Interviewer: The target is the tRNA threonylcarbamoyladenosine biosynthesis protein TsaE from Alphaproteobacteria.

Target sequence: MMLENLAATEALAARLAALARPGDAILLSGELGAGKSAFARAFLRAAAGDPALEVPSPTFTLVQSYALPGGGQVHHLDLYRLGDASELAELGFEELAQDIMLIEWPERMDETPPGALRLQLSILDDDRREARLDGWEGRL

Starting nanobody, numbered sequentially along the chain: EVQLVESGGGVVQPGGSLRLSCVASRIPVSRLAVAWYRQTPGNQRDWLATIFSGRNINYADSVKGRFTVSRDNAKNTVYLQMNSLRPEDTALYYCRDMFLGYWGQGTLVTVSS

This is the structural model for those sequences.
Amino acid sequence: MMLENLAATEALAARLAALARPGDAILLSGELGAGKSAFARAFLRAAAGDPALEVPSPTFTLVQSYALPGGGQVHHLDLYRLGDASELAELGFEELAQDIMLIEWPERMDETPPGALRLQLSILDDDRREARLDGWEGRL
Amino acid sequence: EVQLVESGGGVVQPGGSLRLSCVASRIPVSRLAVAWYRQTPGNQRDWLATIFSGRNINYADSVKGRFTVSRDNAKNTVYLQMNSLRPEDTALYYCRDMFLGYWGQGTLVTVSS
Repeated sequence: MMLENLAATEALAARLAALARPGDAILLSGELGAGKSAFARAFLRAAAGDPALEVPSPTFTLVQSYALPGGGQVHHLDLYRLGDASELAELGFEELAQDIMLIEWPERMDETPPGALRLQLSILDDDRREARLDGWEGRL
Repeated sequence: EVQLVESGGGVVQPGGSLRLSCVASRIPVSRLAVAWYRQTPGNQRDWLATIFSGRNINYADSVKGRFTVSRDNAKNTVYLQMNSLRPEDTALYYCRDMFLGYWGQGTLVTVSS
């Protein structure tokens, strides 16, 4: 799908946040400048119901977690610096997977969660982006 | 179904070069996010690089400057050009589409004198 501007990226993020359920994962990939950070910020703000929520990058911490208004959590993972499979286990990945996960750099995973929504953001030009989605059939 | 098949592996001396091929079927490779990996025995597959439909390429720090990825749409192929090869580059090399996640047989690269 084509995203005409930043607001379209944010609207997609808010829509996906409204559809996400405990146990779901969104695998977010894309080239530099494709809007991944804007997507992640808008997604987490929508999920938390807090438009002013600060969303620091989890690049060094690997995981940042946020409480949802109705209970439960959403976990923002950035796997760029992931070492090996034992590091995922040490983070308690199986426990995190019981909640909603937004995962950047899914390329670092050997196996990805079954049933995950795969989202790729690509640059078309200065303003426009493309979103390719695979998964969550019948929910979108 | 989309399939990606790796080829071009072989034996090379340290400092040498090889070009690996990842041939796509059924979907234009220009529409795929193709990632390269390598695996040594007893370890997980390590991510090396991803080429996106939008032209940009992400590289792992460990191979930046030595490996380059390119795409030839006419041949429906993604290439991994490996230069300045070292014995630690010896591995089974894989490509996959980031949406499908299937692993092929891989292509073996051996760097030894």

Designer: All structures and binding effects here are computed estimates that experiments would have to confirm.

Interviewer: The first round is M98->L in the binder's CDR3, where methionine rests against target E107. Should it go into affinity maturation?

Designer: It's optional; predicted binding is about the same. Leucine still meets target E107, and its backbone hydrogen-bonds to target R118. One hydrophobic side chain apparently stands in for another. The parent sequence, the best design so far, keeps methionine.

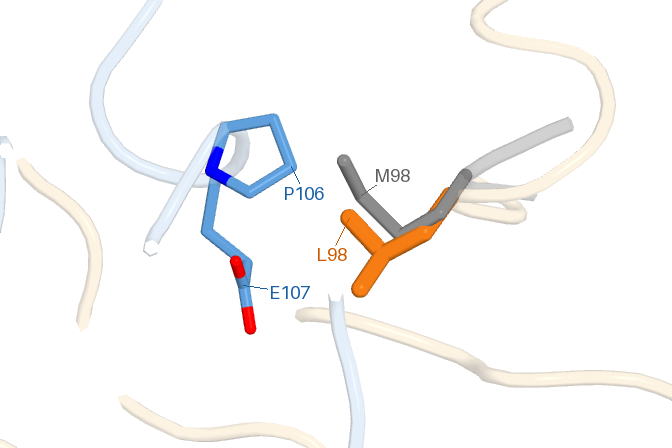
M98->L beside target P106 and E107, with the old side chain gray, the new one orange and target residues blue. Dashes in these pictures mark polar contacts in a single prediction; some don't hold up in repeat predictions, and the text doesn't count them.

Interviewer: Does M98->K, at that same contact with target E107, reduce affinity?

Designer: Yes, predicted affinity decreases. Lysine might seem a natural partner for glutamate, but no reliable bound arrangement emerges. Partly burying its charge may cost more than the pairing returns.

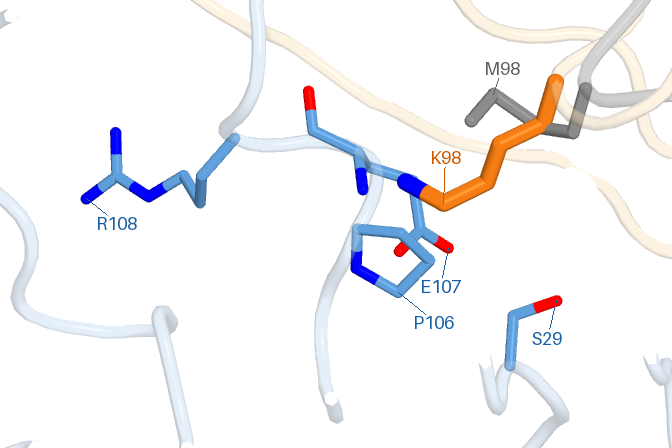
M98->K overlaid on the parent's pose, near target P106, E107 and R108.

Interviewer: Next is R31->F/T50->D/S53->N. In CDR1, the R31 backbone hydrogen-bonds to target R132; in CDR2, T50 grazes target E107 and S53 hydrogen-bonds to target S122. If built, would this variant beat the parent sequence?

Designer: Probably not; it is predicted to fall short, and its placement is uncertain. Aspartate near target E107 could be repelled, though any of the substitutions might be responsible.

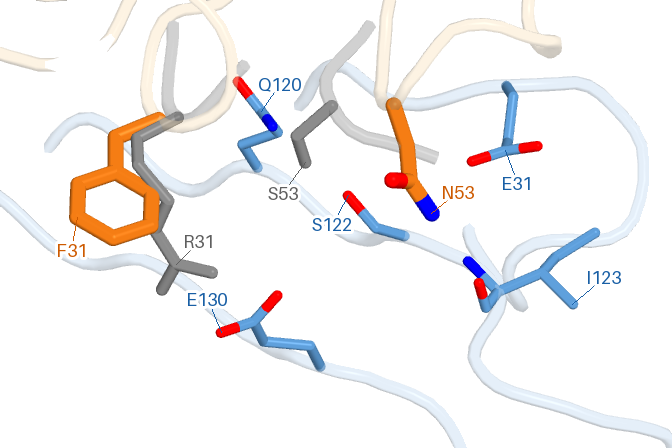
S53->N and R31->F overlaid on the parent's pose, near target Q120, S122 and E130.

Interviewer: CDR2's F52 lies against the target loop at G30 and E31. What does F52->Y do to complex formation?

Designer: Complex formation is predicted to be favored, so tyrosine is carried forward. The ring keeps its loop contacts and gains a hydrogen bond to target E107. The added hydroxyl probably explains the gain, reaching a carboxylate without sacrificing packing.

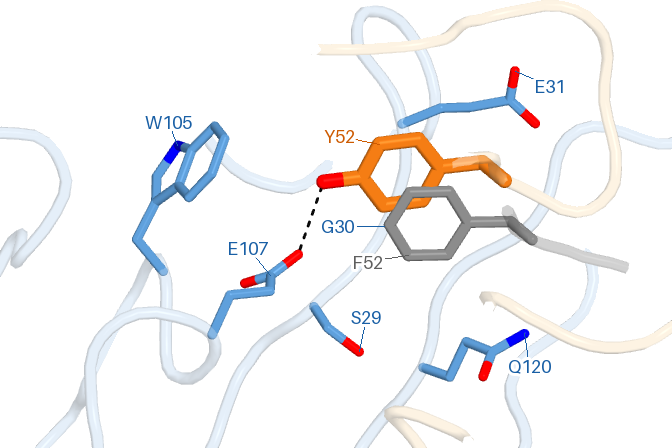
F52->Y with target G30, E31, W105 and E107.

Interviewer: In which direction does T50->S push binding, given that this CDR2 threonine only brushes target E107?

Designer: Sharply downward in the prediction, with no dependable pose, so threonine stays. So faint a contact doesn't explain the loss. Threonine's methyl group may help support the binder's own surface.

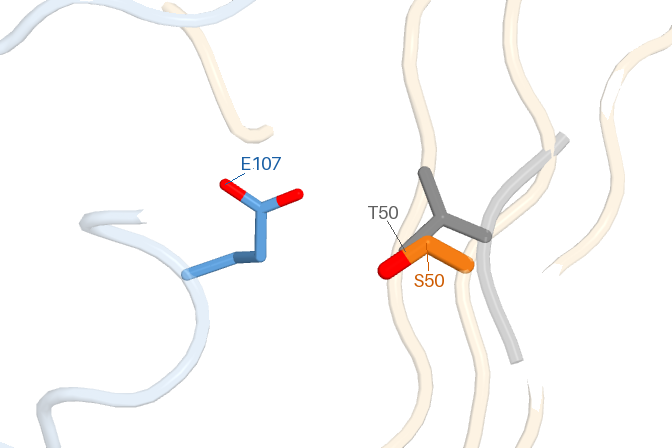
T50->S beside target E107.

Interviewer: The backbone of CDR2's G54 hydrogen-bonds to target E31, and CDR3's F99 covers target R132, L133 and D134. Should G54->K/F99->Y go into affinity maturation?

Designer: No; it is predicted to undermine binding badly, and the complex cannot be placed with confidence. Glycine may permit a turn that lysine strains, or the new hydroxyl may fit poorly against the target's strands. This round cannot separate them.

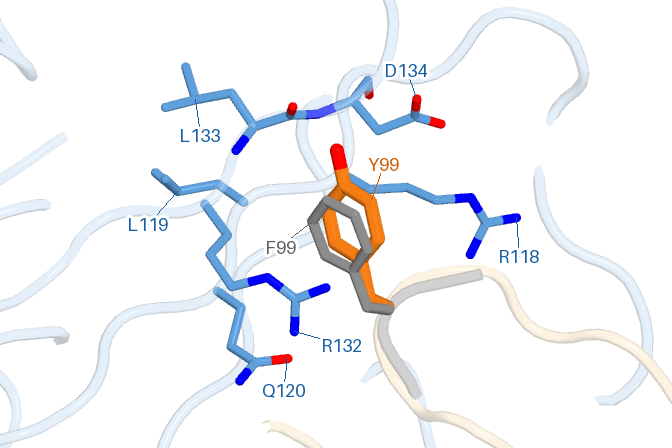
F99->Y overlaid on the parent's pose, near target R118, R132, L133 and D134.

Interviewer: CDR1's A33 hardly reaches target Q120. Does A33->D reduce affinity?

Designer: No, predicted affinity increases, and D33 joins the parent sequence. Aspartate hydrogen-bonds to target Q120, on a strand. A carboxylate is a good acceptor for glutamine's amide, which plausibly makes a marginal contact useful.

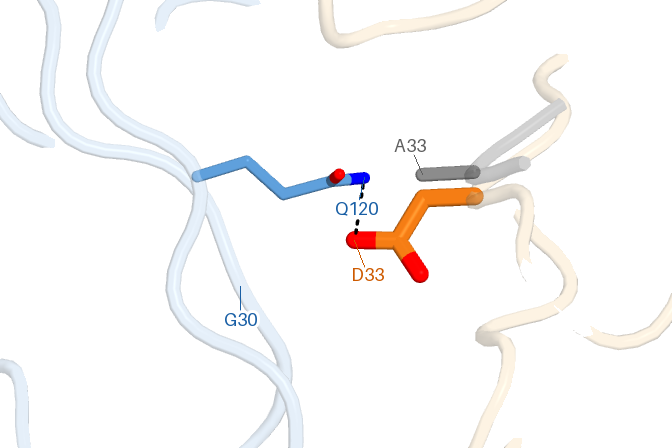
A33->D with target G30 and Q120.

Interviewer: Now S53->T/M98->V/L100->D. Binder S53 at this point only skims target E31 and S122, while in CDR3, M98 meets target E107 and L100 meets target D134. Would this variant outdo the parent sequence?

Designer: Most likely, yes, by the prediction, and all three are kept. T53 hydrogen-bonds to target S122, V98 still meets target E107, and D100 just grazes target T112. Binder R31 gains backbone hydrogen bonds to target Q120 and R132, though it nears the latter's positive charge, and binder Q44 loses its packing. The branched threonine and valine may steady their loops, but no substitution can take sole credit.

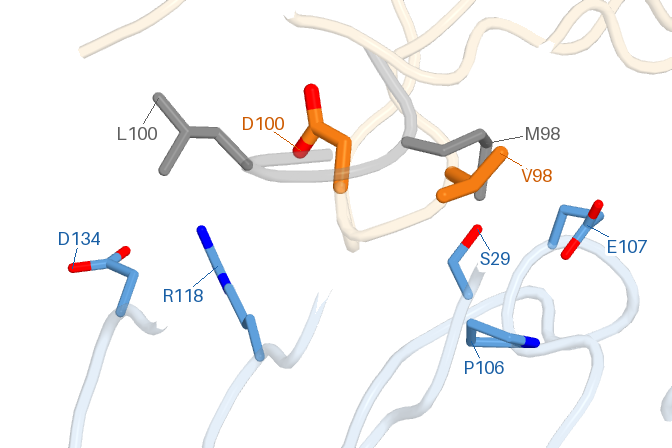
M98->V and L100->D with target E107, R118 and D134.

Interviewer: In CDR2, R55 brushes target E31 and N58 leans on target W105, while CDR3's D100 has that faint contact with target T112. Predict the effect of R55->K/N58->T/D100->E on complex formation.

Designer: It is predicted to be disfavored. K55 has no lasting contact, T58 still meets target W105, and E100 scarcely reaches target R118. Binder R31 trades target R132 for a salt bridge with target E130. These shifts don't clearly explain the decline, and the parent sequence stands.

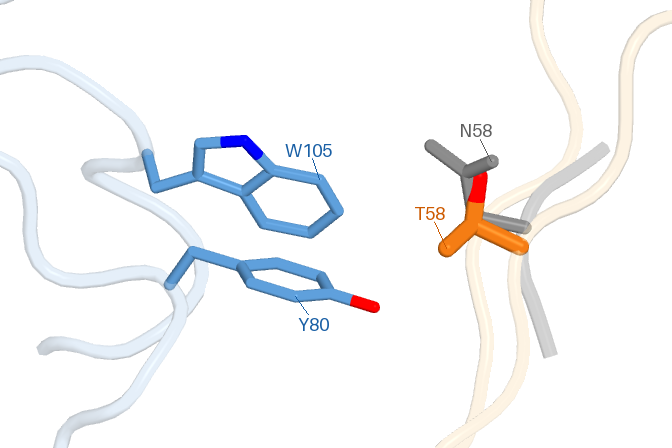
N58->T beside target Y80 and W105.

Interviewer: Binder F99 now nestles among target L27, S29, P106, R118, L119 and Q120. Which way does F99->I push binding?

Designer: Steeply downward, as computed, leaving no trustworthy pose. Isoleucine is hydrophobic too, but its shorter, branched shape probably cannot cover these strands as a flat ring does. Phenylalanine stays.

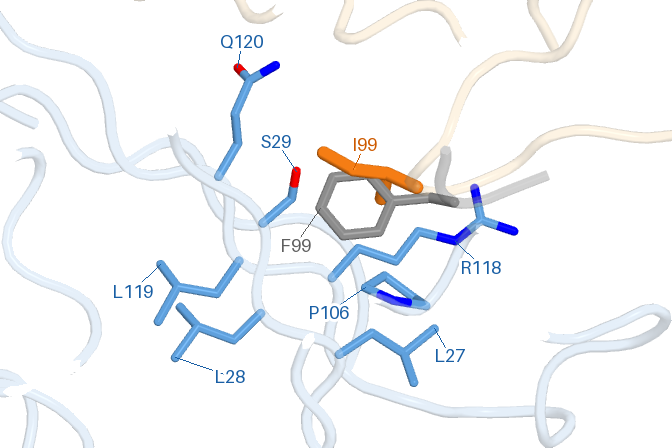
F99->I overlaid on the parent's pose, among target L27, S29, P106, R118, L119 and Q120.

Interviewer: Binder Y52 lies on target G30 and E31, and binder V98 on target E107. Is Y52->F/V98->L worth taking into affinity maturation?

Designer: No; it is expected to weaken binding greatly. Both new residues keep those contacts, while binder R31 loses its backbone bond to target Q120 and its packing against target R132. The earlier benefit of tyrosine makes the missing hydroxyl a suspect, but the local contacts don't show why, and leucine may contribute.

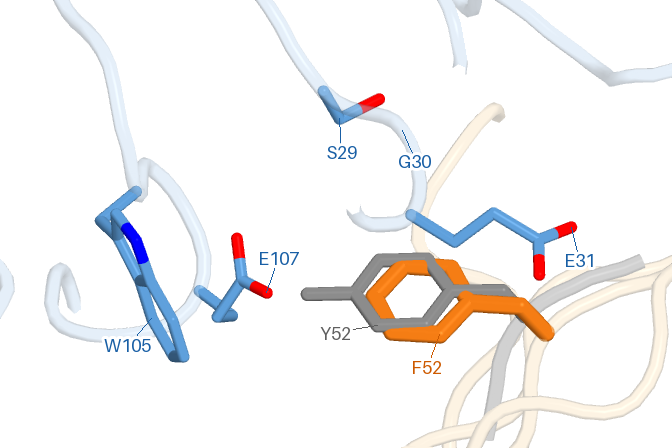
Y52->F with target G30, E31, W105 and E107.

Interviewer: In CDR1, L32 grazes target Q120 and A35 sits against target E107; CDR2's T53 hydrogen-bonds to target S122. Does L32->Y/A35->H/T53->E reduce affinity?

Designer: Yes, modelled affinity decreases. Y32 meets target R132, H35 stays against target E107, and E53 hydrogen-bonds to target Q120 and S122. However, E53 also approaches the negative charge of target E130, and binder D33 loses a hydrogen bond to target S29. Those costs may outweigh the new contacts.

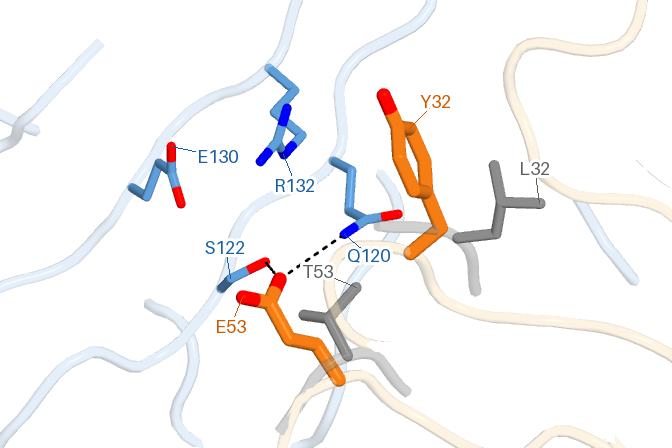
T53->E and L32->Y with target Q120, S122, E130 and R132.

Interviewer: Consider R31->S/D33->R/T53->L. The binder's R31 backbone bonds to target Q120 and R132, its D33 engages target S29 and Q120, and its T53 bonds to target S122. Would this beat the parent sequence?

Designer: Probably not; it is predicted to fall far short, without a credible bound arrangement. Leucine has no hydroxyl for target S122, and arginine at 33 adds bulk and reverses the charge. Either could hurt, as could shortening binder residue 31.

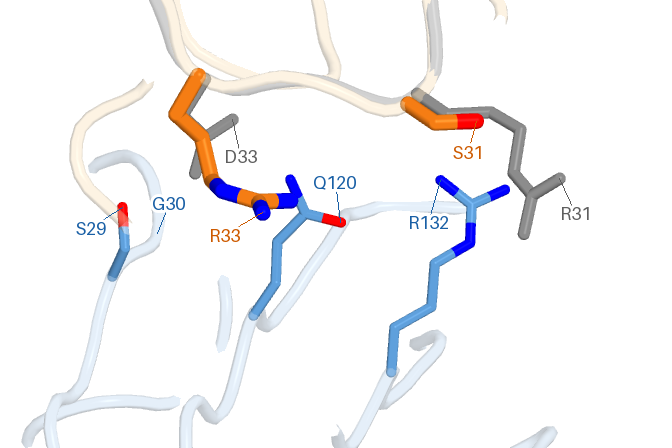
D33->R and R31->S overlaid on the parent's pose, near target S29, Q120 and R132.

Interviewer: In CDR2, N56 rests on target E31, and I57 makes no consistent contact. How does N56->D/I57->T affect complex formation?

Designer: It is predicted to be favored, and both enter the parent sequence. Local chemistry doesn't explain this: D56 still rests on target E31, now with a like charge, and T57 remains unengaged. The benefit may be indirect. Binder R31 exchanges target R132 for a salt bridge with target E130, while framework Q44 gains contact with target A85 and a hydrogen bond to the backbone of target S86.

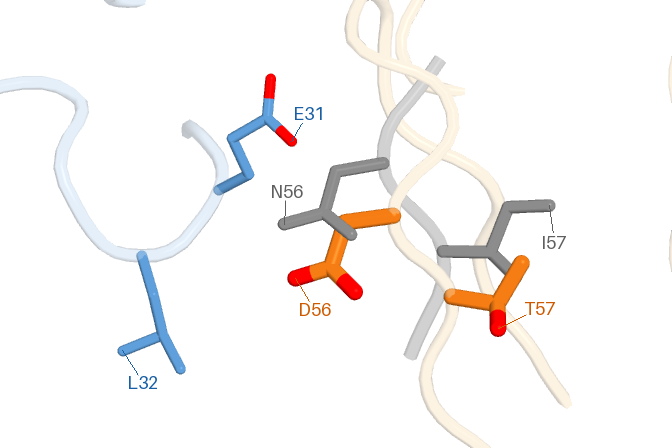
N56->D and I57->T with target E31 and L32.

Interviewer: Binder D33 now sits against target Q120, and binder N58 lightly touches target Y80 and W105. In which direction does D33->Y/N58->M move binding?

Designer: Far downward, according to the prediction. Y33 spreads over target S29, G30 and Q120 and hydrogen-bonds to the target backbone at E31 and L121, while M58 settles against target Y80 and W105. Yet binder W47, Y52 and T53 lose contacts with target E107, G30 and S122, respectively. The larger side chains may gain their contacts by displacing more valuable ones.

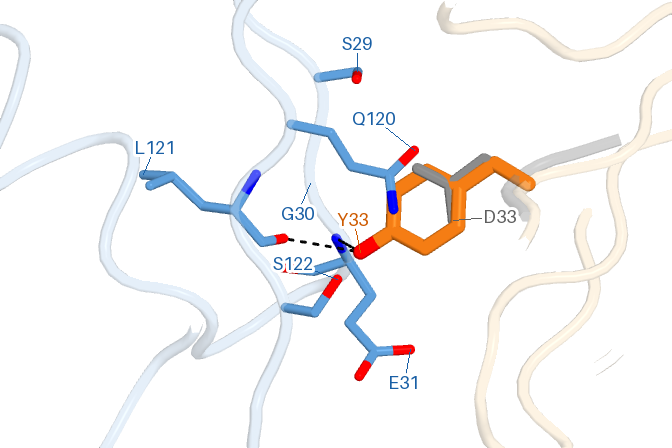
D33->Y with target S29, G30, E31, Q120 and L121.

Interviewer: Binder L32 skims target R132. Binder Y52 lies against target G30, E31 and W105 and hydrogen-bonds to target E107. Should L32->R/Y52->T go forward?

Designer: No; predicted binding suffers heavily. R32 puts a positive charge beside target R132, and T52 retains only the contact with target E31. Repulsion and the loss of the tyrosine ring probably both contribute.

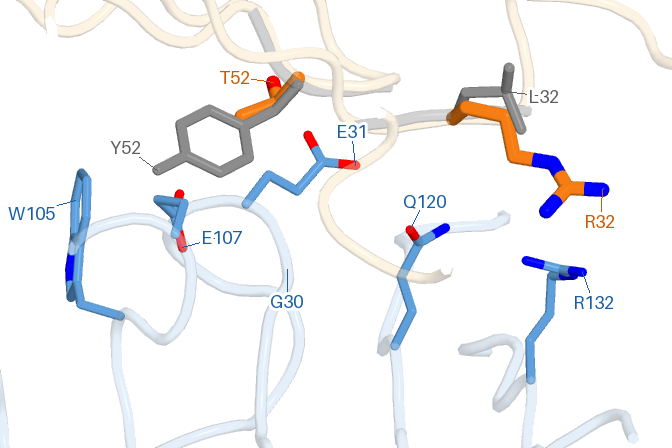
Y52->T and L32->R with target E31, W105, E107 and R132.

Interviewer: With binder D33 against target Q120 and binder D100 just reaching target R118, does D33->A/D100->G lower affinity?

Designer: Yes, computed affinity drops. A33 only brushes target Q120, G100 remains marginal, and binder D97 loses its salt bridge with target R132. This agrees with the earlier gain from aspartate at 33, although glycine might also loosen CDR3. Both aspartates stay.

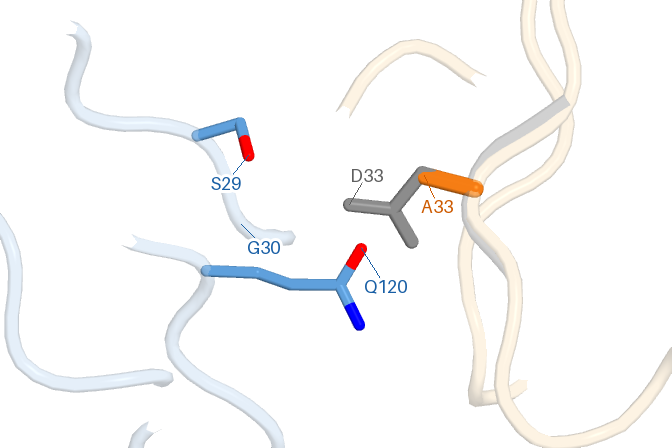
D33->A with target S29, G30 and Q120.

Interviewer: Y52->D replaces the binder tyrosine that touches target G30, E31, W105 and E107. If built, would it bind better than the parent sequence?

Designer: Probably not; it is predicted to be far weaker. D52 keeps only target E31, placing acid beside acid, and binder D33 and Q44 lose contacts too. Binder T50 gains a hydrogen bond to target E107, but that apparently cannot offset the repulsion and lost aromatic packing.

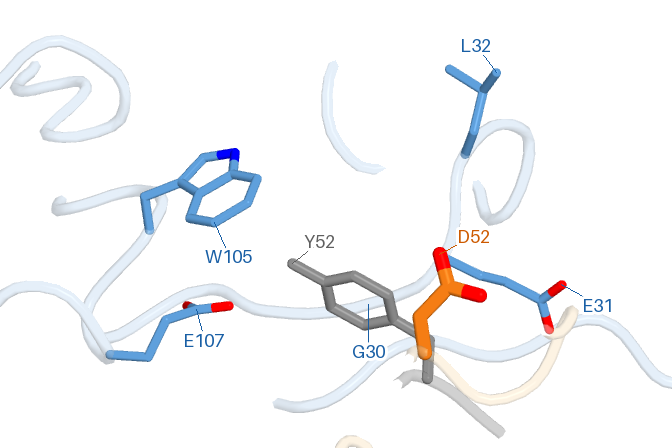
Y52->D with target G30, E31, W105 and E107.

Interviewer: Which design comes out best overall?

Designer: The one carrying A33->D/F52->Y/S53->T/N56->D/I57->T/M98->V/L100->D. It is predicted to bind far better than the starting nanobody, with a confidently modelled interface.

Final sequence: EVQLVESGGGVVQPGGSLRLSCVASRIPVSRLDVAWYRQTPGNQRDWLATIYTGRDTNYADSVKGRFTVSRDNAKNTVYLQMNSLRPEDTALYYCRDVFDGYWGQGTLVTVSS

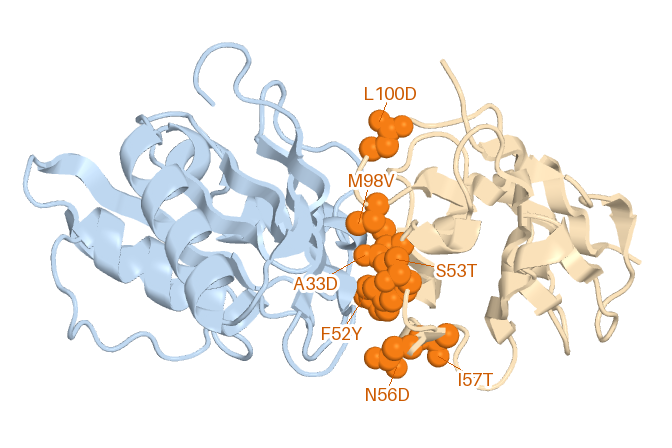
The final complex, with the target pale blue, the binder pale orange and side chains that differ from the start as orange spheres.

Interviewer: What does this target want from a binder?

Designer: The predictions favor aromatic anchors at binder positions 52 and 99. Tyrosine at 52 covers the target's G30 and E31 loop and bonds to its E107, while phenylalanine at 99 lies across the target strands bearing R118 to Q120 and R132 to D134. Around these, they favor compact binder residues: aspartate at 33 beside target Q120, threonine at 50 and, on evidence from combined substitutions only, threonine at 53 beside target S122. Position 98 accepts hydrophobic side chains against target E107 better than lysine. Binder D56, T57 and D100 belong to favored combinations, but their separate worth is unknown.

Unchanged positions also carry the modelled interface. Framework Y37 and W47 meet target E107, and CDR3's R96 bonds to the target backbone at M109 and D110. Salt bridges join binder R45 to target D110 and E111, binder R31 to target E130, and binder D97 to target R132.

The predictions argue against removing either aromatic anchor and, less directly, against bulk at binder position 33. Like charges deserve caution at binder positions 32, 52 and 53, although one is tolerated at 56. Added contacts are a poor guide when they come at the expense of established ones.